# Nanobody mutations against a DUF1492 protein

The target is a DUF1492 domain-containing protein from Bacilli.

Target sequence: MTAKEYLQQAFFLYKEINSKLEQLDELNVLARKVTTTLSDMPRAKSDKGSRLEHTVLKIVALQEEINEDIDDLVDLKREIRAAILTLDDPEERVILEKRYLAFTQWEQIAVDLNYSIQYCFKVHKRALEKIKVPEKSHL

Starting nanobody, numbered sequentially: QVQLAESGGGLVQPGGSLRLSCSASGGTNNIRTMGWYRQAPGKQRELVASITMRSRPETNYADSVKGRFTISRDNVEKRVYLEMNNLKPEDTAVYYCNAERFFGDYWGQGTQVTVSS

This is the structural model for those sequences.
Amino acid sequence: MTAKEYLQQAFFLYKEINSKLEQLDELNVLARKVTTTLSDMPRAKSDKGSRLEHTVLKIVALQEEINEDIDDLVDLKREIRAAILTLDDPEERVILEKRYLAFTQWEQIAVDLNYSIQYCFKVHKRALEKIKVPEKSHL
Amino acid sequence: QVQLAESGGGLVQPGGSLRLSCSASGGTNNIRTMGWYRQAPGKQRELVASITMRSRPETNYADSVKGRFTISRDNVEKRVYLEMNNLKPEDTAVYYCNAERFFGDYWGQGTQVTVSS
């Protein structure tokens, strides 16, 4: 696993969380539509009542996944920050923090630091060469 | 720093049973999967069984142990158990507890399991 791949893990988890939040929003919209339909129906059992129960169960399950992913993201960012803090050069630390902890686009990083984007890439490459990547021991 | 403590190994006759236990201590946050690997002399370390440490557990078994071994967990205490039944001489190995995070693994010291008549 490369240093870039190691540092990018938080960003990919963040994207997964956002995808799940979108799915949760869709399920909540569906649940509201089913609830409205049930309130308009006579008092009789219907498939829509069973669909509401199924949708609510999916919402609960997805919420649990999201909460666990958020806990993982917090811990993952803490570990990545610790790795970045091993670097002696403050420019290298700031660039990695902005890119991999704050998820900032390169153009905005250059603006924030008053650097050229090419200089940002130079500092980034230098920083990646120094990052210690944890080794997985699988035989 | 996660530390893993294993117990339950020993000598057993073919067809016998053993129960391995492993507990994780220290910084146990963010452990995603715990499990057991084994290594016989002159062989590579191989997965025996694993279980996810999330609210919905998922298990995985090596084909050679399916139906004989059962992995279980206590997610609150960060413990895993391996119930080994109908043990065979081929199961003789050092068994290692493993805890996997997003990156990097932790390993126990190993416990010897010997199946011999």

Every structure and binding outcome here was predicted, and nothing was measured.

## CDR2 and CDR3

Round 1 tried R101T+F103W in CDR3. The starting nanobody had no reliable pose, so neither old residue had assignable contacts. Predicted affinity fell, and the start remained the current lead. The variant also lacked a dependable pose, leaving the cause unknown.

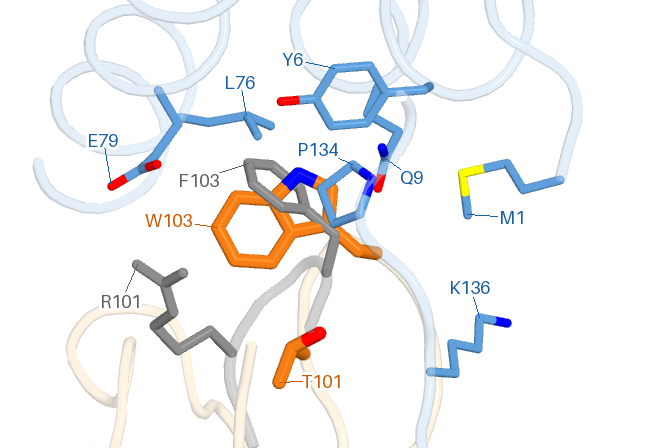
R101T+F103W with target Gln9, Leu76 and Glu79, showing old side chains in gray, new ones in orange and target residues in blue. Here and below, any dashes link polar atoms that lie close in one sampled model; the text follows the consensus of the predictions, so the two can differ.

Round 2 made S55Q in CDR2 and G104F in CDR3, again without known contacts. Predicted affinity rose sharply, and S55Q+G104F became the current lead. A pose emerged, with Gln55 making a backbone hydrogen bond to target Glu68 and Phe104 resting on target Met1, Glu5 and Gln9. The ring plausibly supplied packing that glycine could not, though neither mutation was tested alone.

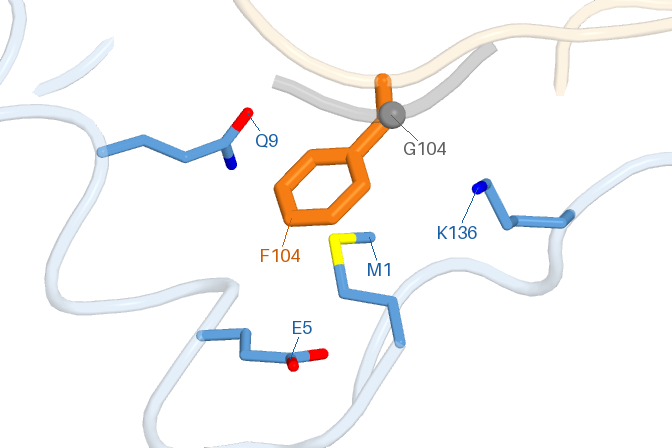
G104F with target Met1, Glu5 and Gln9, the old binder overlaid on the new pose.

In round 3, R56M replaced a CDR2 arginine that lay against target Ala61 and formed a salt bridge with Glu64. Predicted affinity fell. Met56 held no lasting contact. Binder Arg32 and Arg54 gained salt bridges to target Asp72 and Glu68, and Arg54 escaped the like charge of target Lys20, but this apparently did not offset losing Arg56's grip on the helix.

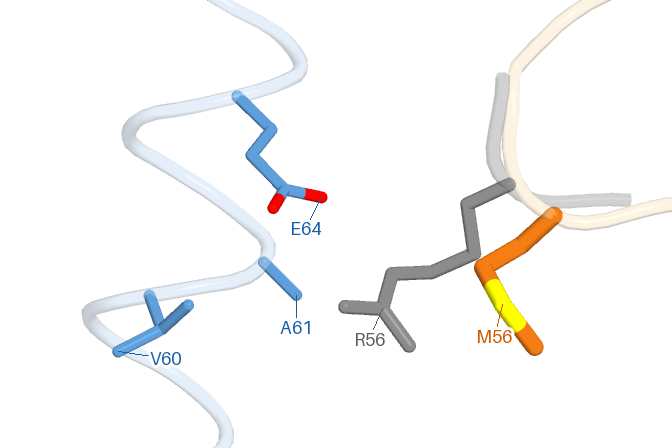
R56M with target Val60, Ala61 and Glu64.

Round 4, R56F+F103R, changed the same arginine along with Phe103, which packed on target Gln9, Phe12 and Leu13 and made a backbone hydrogen bond to Gln9. The pair lowered predicted affinity. Phe56 leaned on target Glu64 without a salt bridge, and Arg103 kept only Phe12. Binder Phe102 gained packing on target Glu79 and Arg54 again avoided Lys20, but both new side chains seemed mismatched: a ring beside an acid, and a charge on a nonpolar patch.

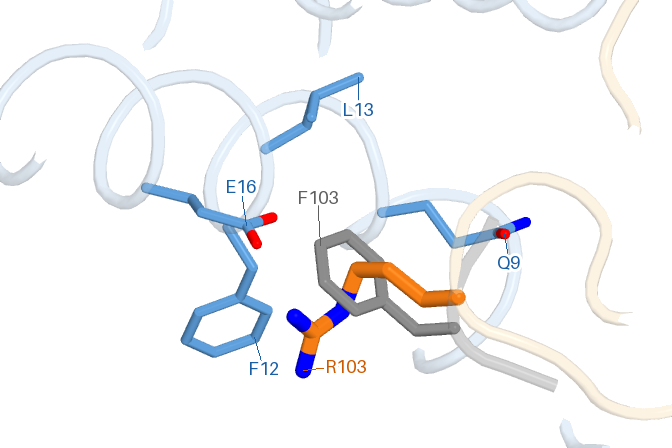
F103R with target Gln9, Phe12 and Leu13.

## CDR1 and CDR3

Round 5 tested N30P+F103P. Asn30 in CDR1 hydrogen-bonded to target Asp72 and Asp75, while Phe103 covered the Gln9–Leu13 patch. Predicted affinity fell steeply, and no reliable pose remained. Proline restricts the backbone and cannot donate hydrogen bonds, which could have hurt at either site.

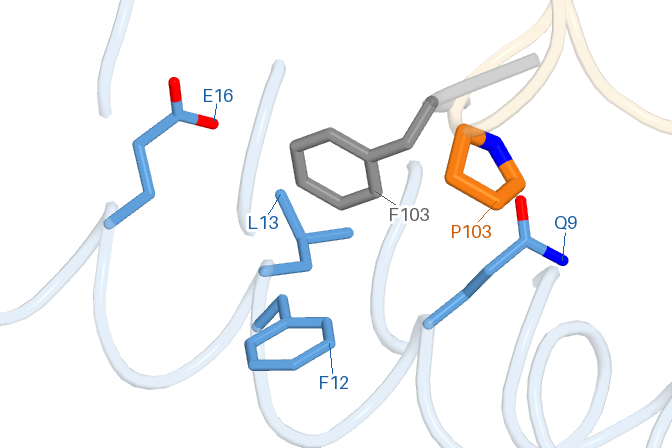
F103P overlaid on the earlier pose, with target Gln9, Phe12 and Leu13.

F103A+F104G, in round 6, removed the rings that sat on that patch and beside target Met1. Predicted affinity fell. The pose shifted: Ala103 moved to target Met1, Tyr6 and Pro134, Gly104 only grazed Pro134 to Lys136, and binder Asp105 met Lys136. Binder Asn30 lost both hydrogen bonds, and Arg32 its salt bridge to target Glu16. Bulk in CDR3 thus seemed to help position CDR1 too.

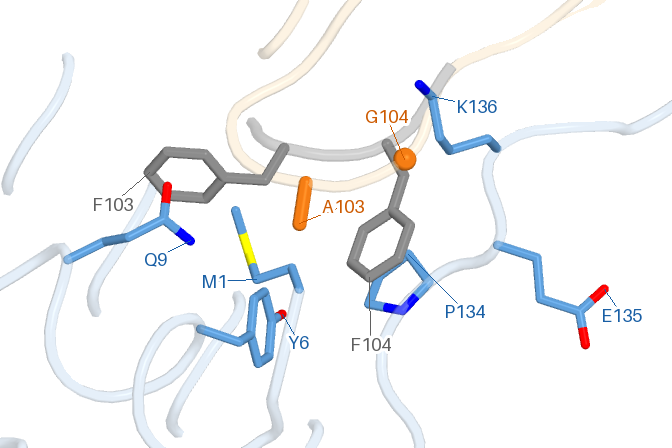
F103A+F104G with target Met1, Tyr6 and Pro134, the old binder overlaid on the new pose.

Round 7 made F103Y+Y106E, altering the ring on the nonpolar patch and a CDR3 tyrosine that brushed target Glu135 and Ser137. The result was a fall in predicted affinity. Tyr103 packed on target Gln9 and Leu13 and hydrogen-bonded to Glu16, but lost Phe12 and the backbone bond. Glu106 found no stable partner. The new polar contact may have been a poor trade, though either mutation could have been responsible.

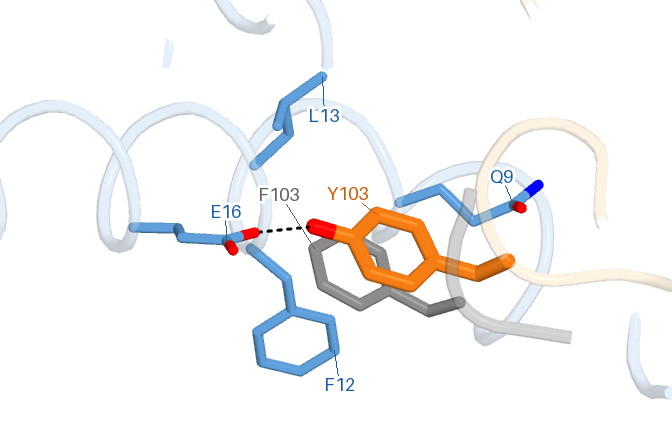
F103Y with target Gln9, Phe12, Leu13 and Glu16.

## CDR2 and the later CDR3 positions

Round 8, R56P+F104S, replaced the arginine paired with target Glu64 and the ring on target Met1, Glu5 and Gln9. Predicted affinity dropped heavily. The variant could not be placed with confidence, perhaps because contacts at two distant sites were removed together.

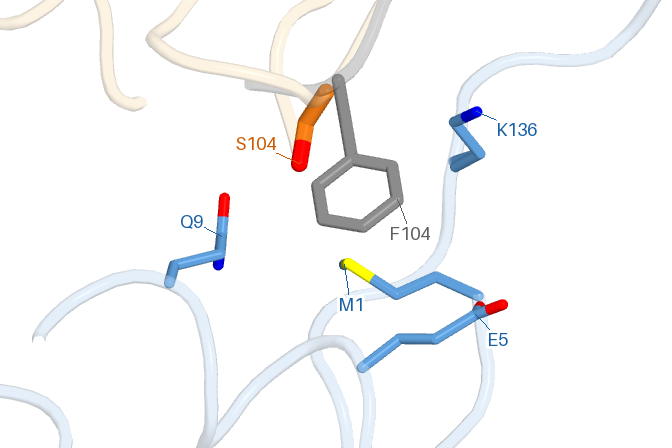
F104S overlaid on the earlier pose, with target Met1, Glu5 and Gln9.

In round 9 the mutations were R54W+D105T. Arg54 in CDR2 packed on target Glu68 and bridged to Asp69 and Asp72, although it sat near the positive Lys20. Asp105 in CDR3 had no persistent contact. A large fall in predicted affinity followed, with no trustworthy pose. Placing an uncharged ring among acids was the likelier cause, but D105T could not be excluded.

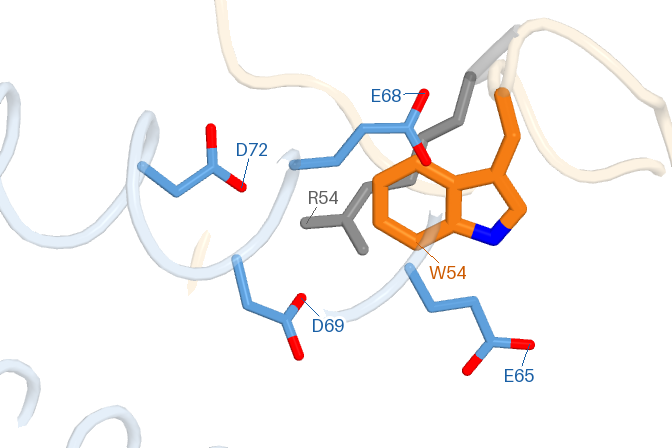
R54W overlaid on the earlier pose, with target Glu68, Asp69 and Asp72.

Round 10 made Y106L alone, where the tyrosine only skimmed target Glu135 and Ser137. Predicted affinity fell sharply. Leu106 grazed target Lys136 and Ser137, and binder Phe103 lost its backbone bond to Gln9. Position 106's own contacts did not explain so large an effect; the tyrosine may have supported the shape of CDR3.

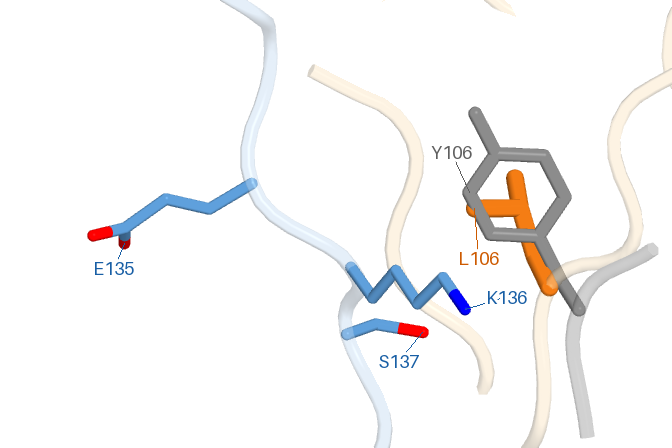
Y106L with target Glu135, Lys136 and Ser137.

## The middle of CDR3

Round 11 tried F103L, replacing the ring on target Gln9, Phe12 and Leu13. Predicted affinity rose, and this variant became the current lead, retaining S55Q+G104F. Leu103 kept the backbone bond to Gln9 and the packing on Phe12 and Leu13, but no longer packed on Gln9. A smaller, branched hydrophobe probably fitted this helical surface more comfortably.

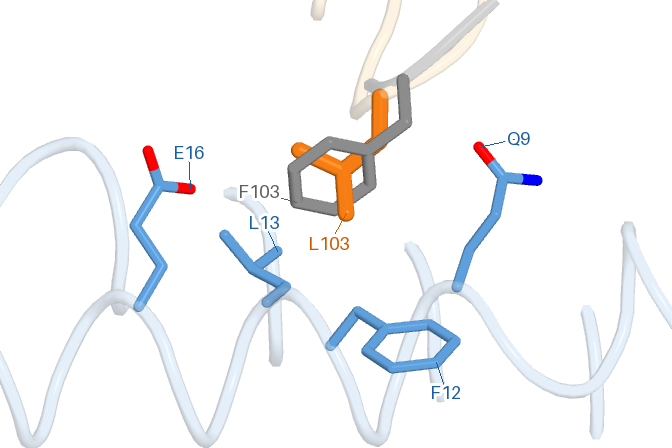
F103L with target Gln9, Phe12 and Leu13.

Round 12 was F102V+F104I. Phe102 lay across target Asp72, Asp75, Leu76 and Glu79, and Phe104 now packed only on Met1. Predicted affinity fell a long way, and the pose became uncertain. These smaller, β-branched side chains may have lacked the rings' reach or strained the loop.

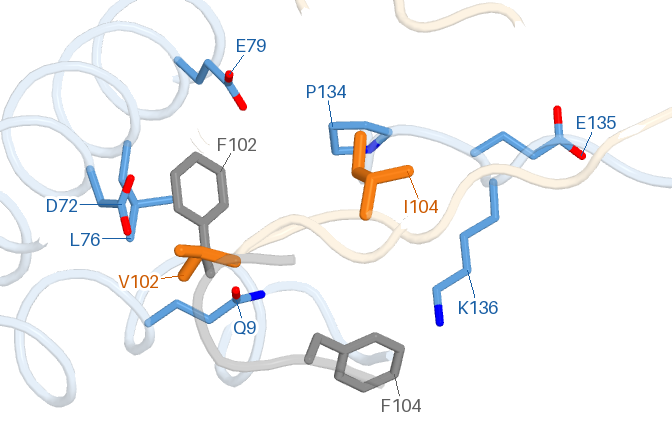
F102V+F104I with target Gln9, Asp72, Leu76 and Glu79.

R101K, in round 13, replaced an arginine that formed a salt bridge with target Glu79. Predicted affinity dropped steeply. The binder took a different pose, with Lys101 packing against and bridging to target Asp72. Charge was conserved, so arginine's length and broad guanidinium group probably mattered for holding Glu79.

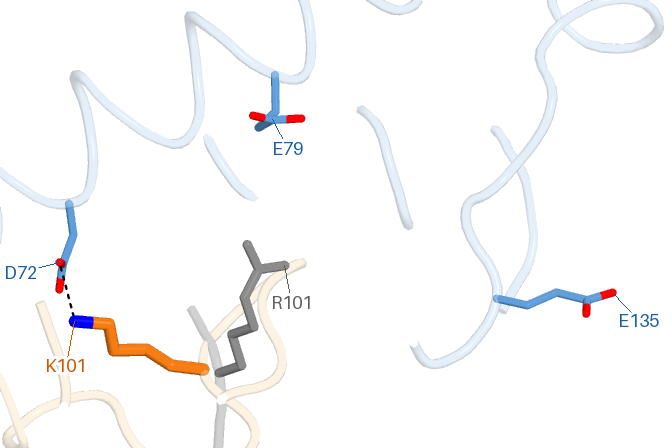
R101K with target Asp72 and Glu79.

Round 14 combined F102Y+L103M, changing the ring over target Leu76 and its acidic neighbours and the leucine on target Phe12 and Leu13. Predicted affinity fell greatly, leaving no credible pose. The added hydroxyl may have been hard to accommodate, or flexible methionine may have fitted less well; the pair could not separate these.

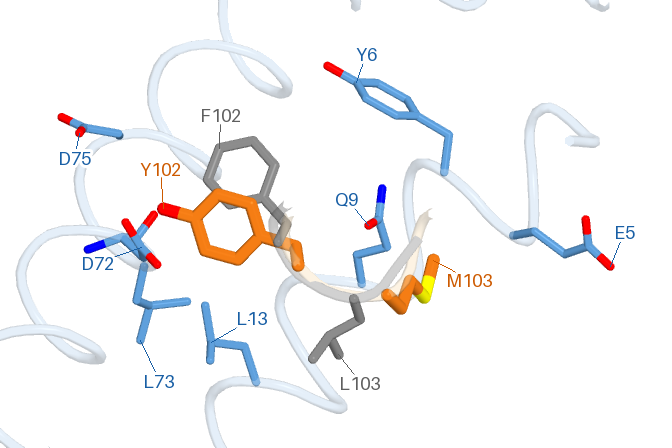
F102Y+L103M overlaid on the earlier pose, with target Gln9, Leu13, Asp72 and Asp75.

## Position 56 in CDR2

Round 15 made R56P alone, at the arginine touching target Ala61 and Glu64. The fall in predicted affinity was large, and no dependable pose was found. Besides removing the salt bridge, proline likely distorted CDR2.

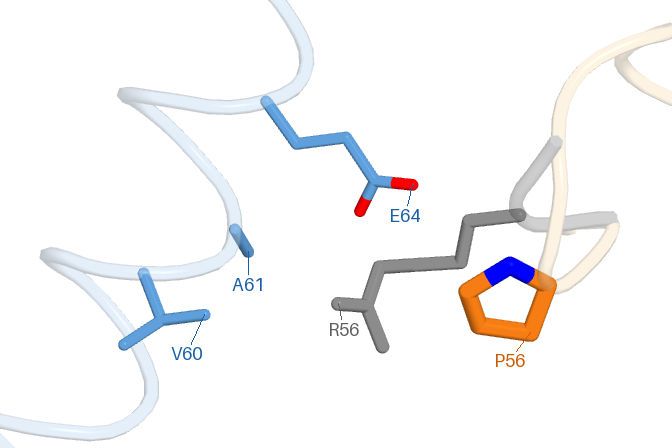
R56P overlaid on the earlier pose, with target Ala61 and Glu64.

Round 16 tried R56K at the same Ala61 and Glu64 contact. Predicted affinity fell. Lys56, like methionine earlier, kept no consistent hold on the target, suggesting that the site needed arginine's reach and hydrogen-bonding geometry as well as its charge.

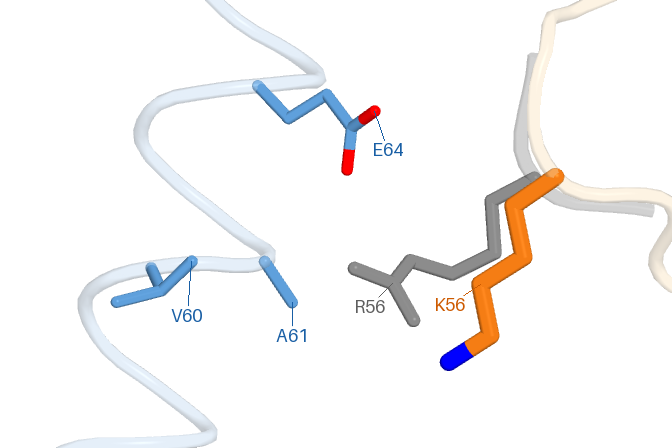
R56K with target Val60, Ala61 and Glu64.

## The CDR3 rings and CDR1

In round 17, F102T+Y106W changed the ring spanning target Asp72 to Glu79 and the tyrosine now brushing target Met1 and Glu135. Predicted affinity fell sharply, with no reliable pose. Threonine could plausibly cover little of that helical surface, but position 106 had already proved sensitive on its own.

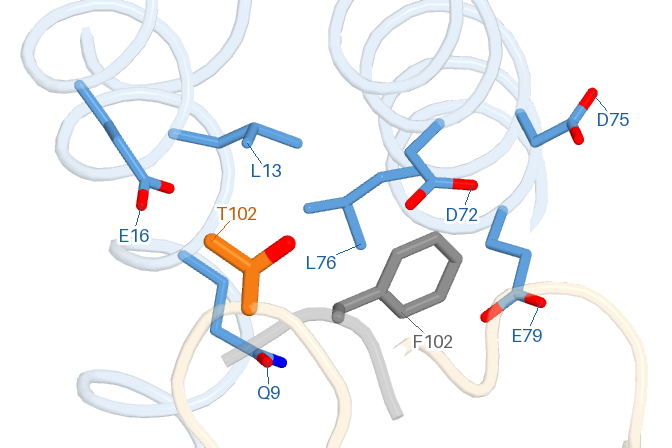
F102T overlaid on the earlier pose, with target Asp72, Asp75, Leu76 and Glu79.

Round 18 tested R32T+F104L. Arg32 in CDR1 bridged to target Glu16 and Asp69 while lying near Lys20, and Phe104 rested on target Met1. Predicted affinity again fell heavily, and the pose was unresolved. Losing the salt bridges, the ring or both probably outweighed any relief from Lys20.

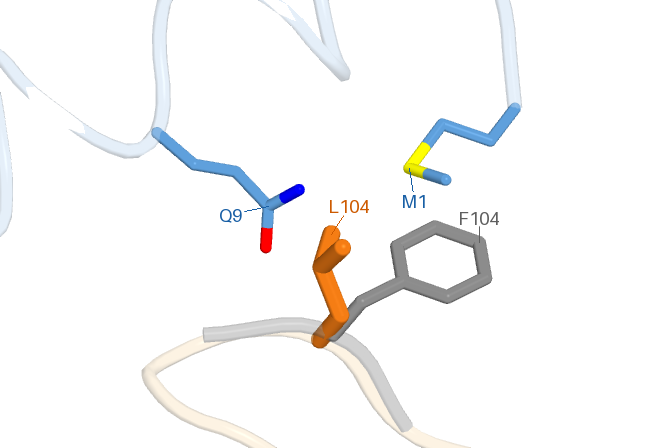
F104L overlaid on the earlier pose, with target Met1 and Gln9.

## What this target wants from a binder

The best design was the round 11 lead, S55Q+F103L+G104F. Its predicted affinity was far above the start's, although its modelled interface was only moderately confident.

Final sequence: QVQLAESGGGLVQPGGSLRLSCSASGGTNNIRTMGWYRQAPGKQRELVASITMRQRPETNYADSVKGRFTISRDNVEKRVYLEMNNLKPEDTAVYYCNAERFLFDYWGQGTQVTVSS

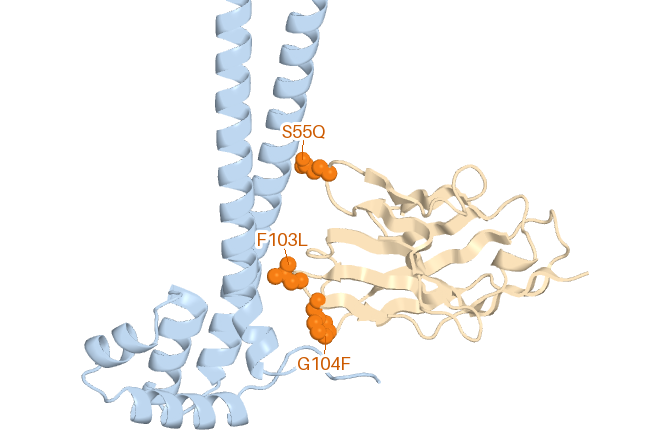
The final complex, with the target pale blue, the binder pale orange and the side chains of S55Q+F103L+G104F as orange spheres.

The predictions favor arginines facing the target's acidic helical surface: binder Arg32 with Glu16 and Asp69, Arg54 with Asp69 and Asp72, Arg56 with Glu64, and Arg101 with Glu79. The evidence was firmest at 56 and 101, where even lysine lowered predicted affinity. Binder Asn30 added hydrogen bonds to target Asp72 and Asp75, and Gln55 a backbone bond to Glu68.

They also favor a hydrophobic stretch in CDR3: Phe102 over target Leu76 and its neighbours, Leu103 on Phe12 and Leu13 with its backbone bond to Gln9, and Phe104 on Met1. Leucine's advantage over phenylalanine at 103 was shown alone, whereas support for the two rings came from paired mutations.

The models argue against proline at 56, against shrinking the CDR3 rings, and against treating lightly contacting residues such as Tyr106 as free to change. Variants that removed Arg32 or Arg54 also fared much worse in prediction, so their closeness to target Lys20 appears to be a cost worth accepting.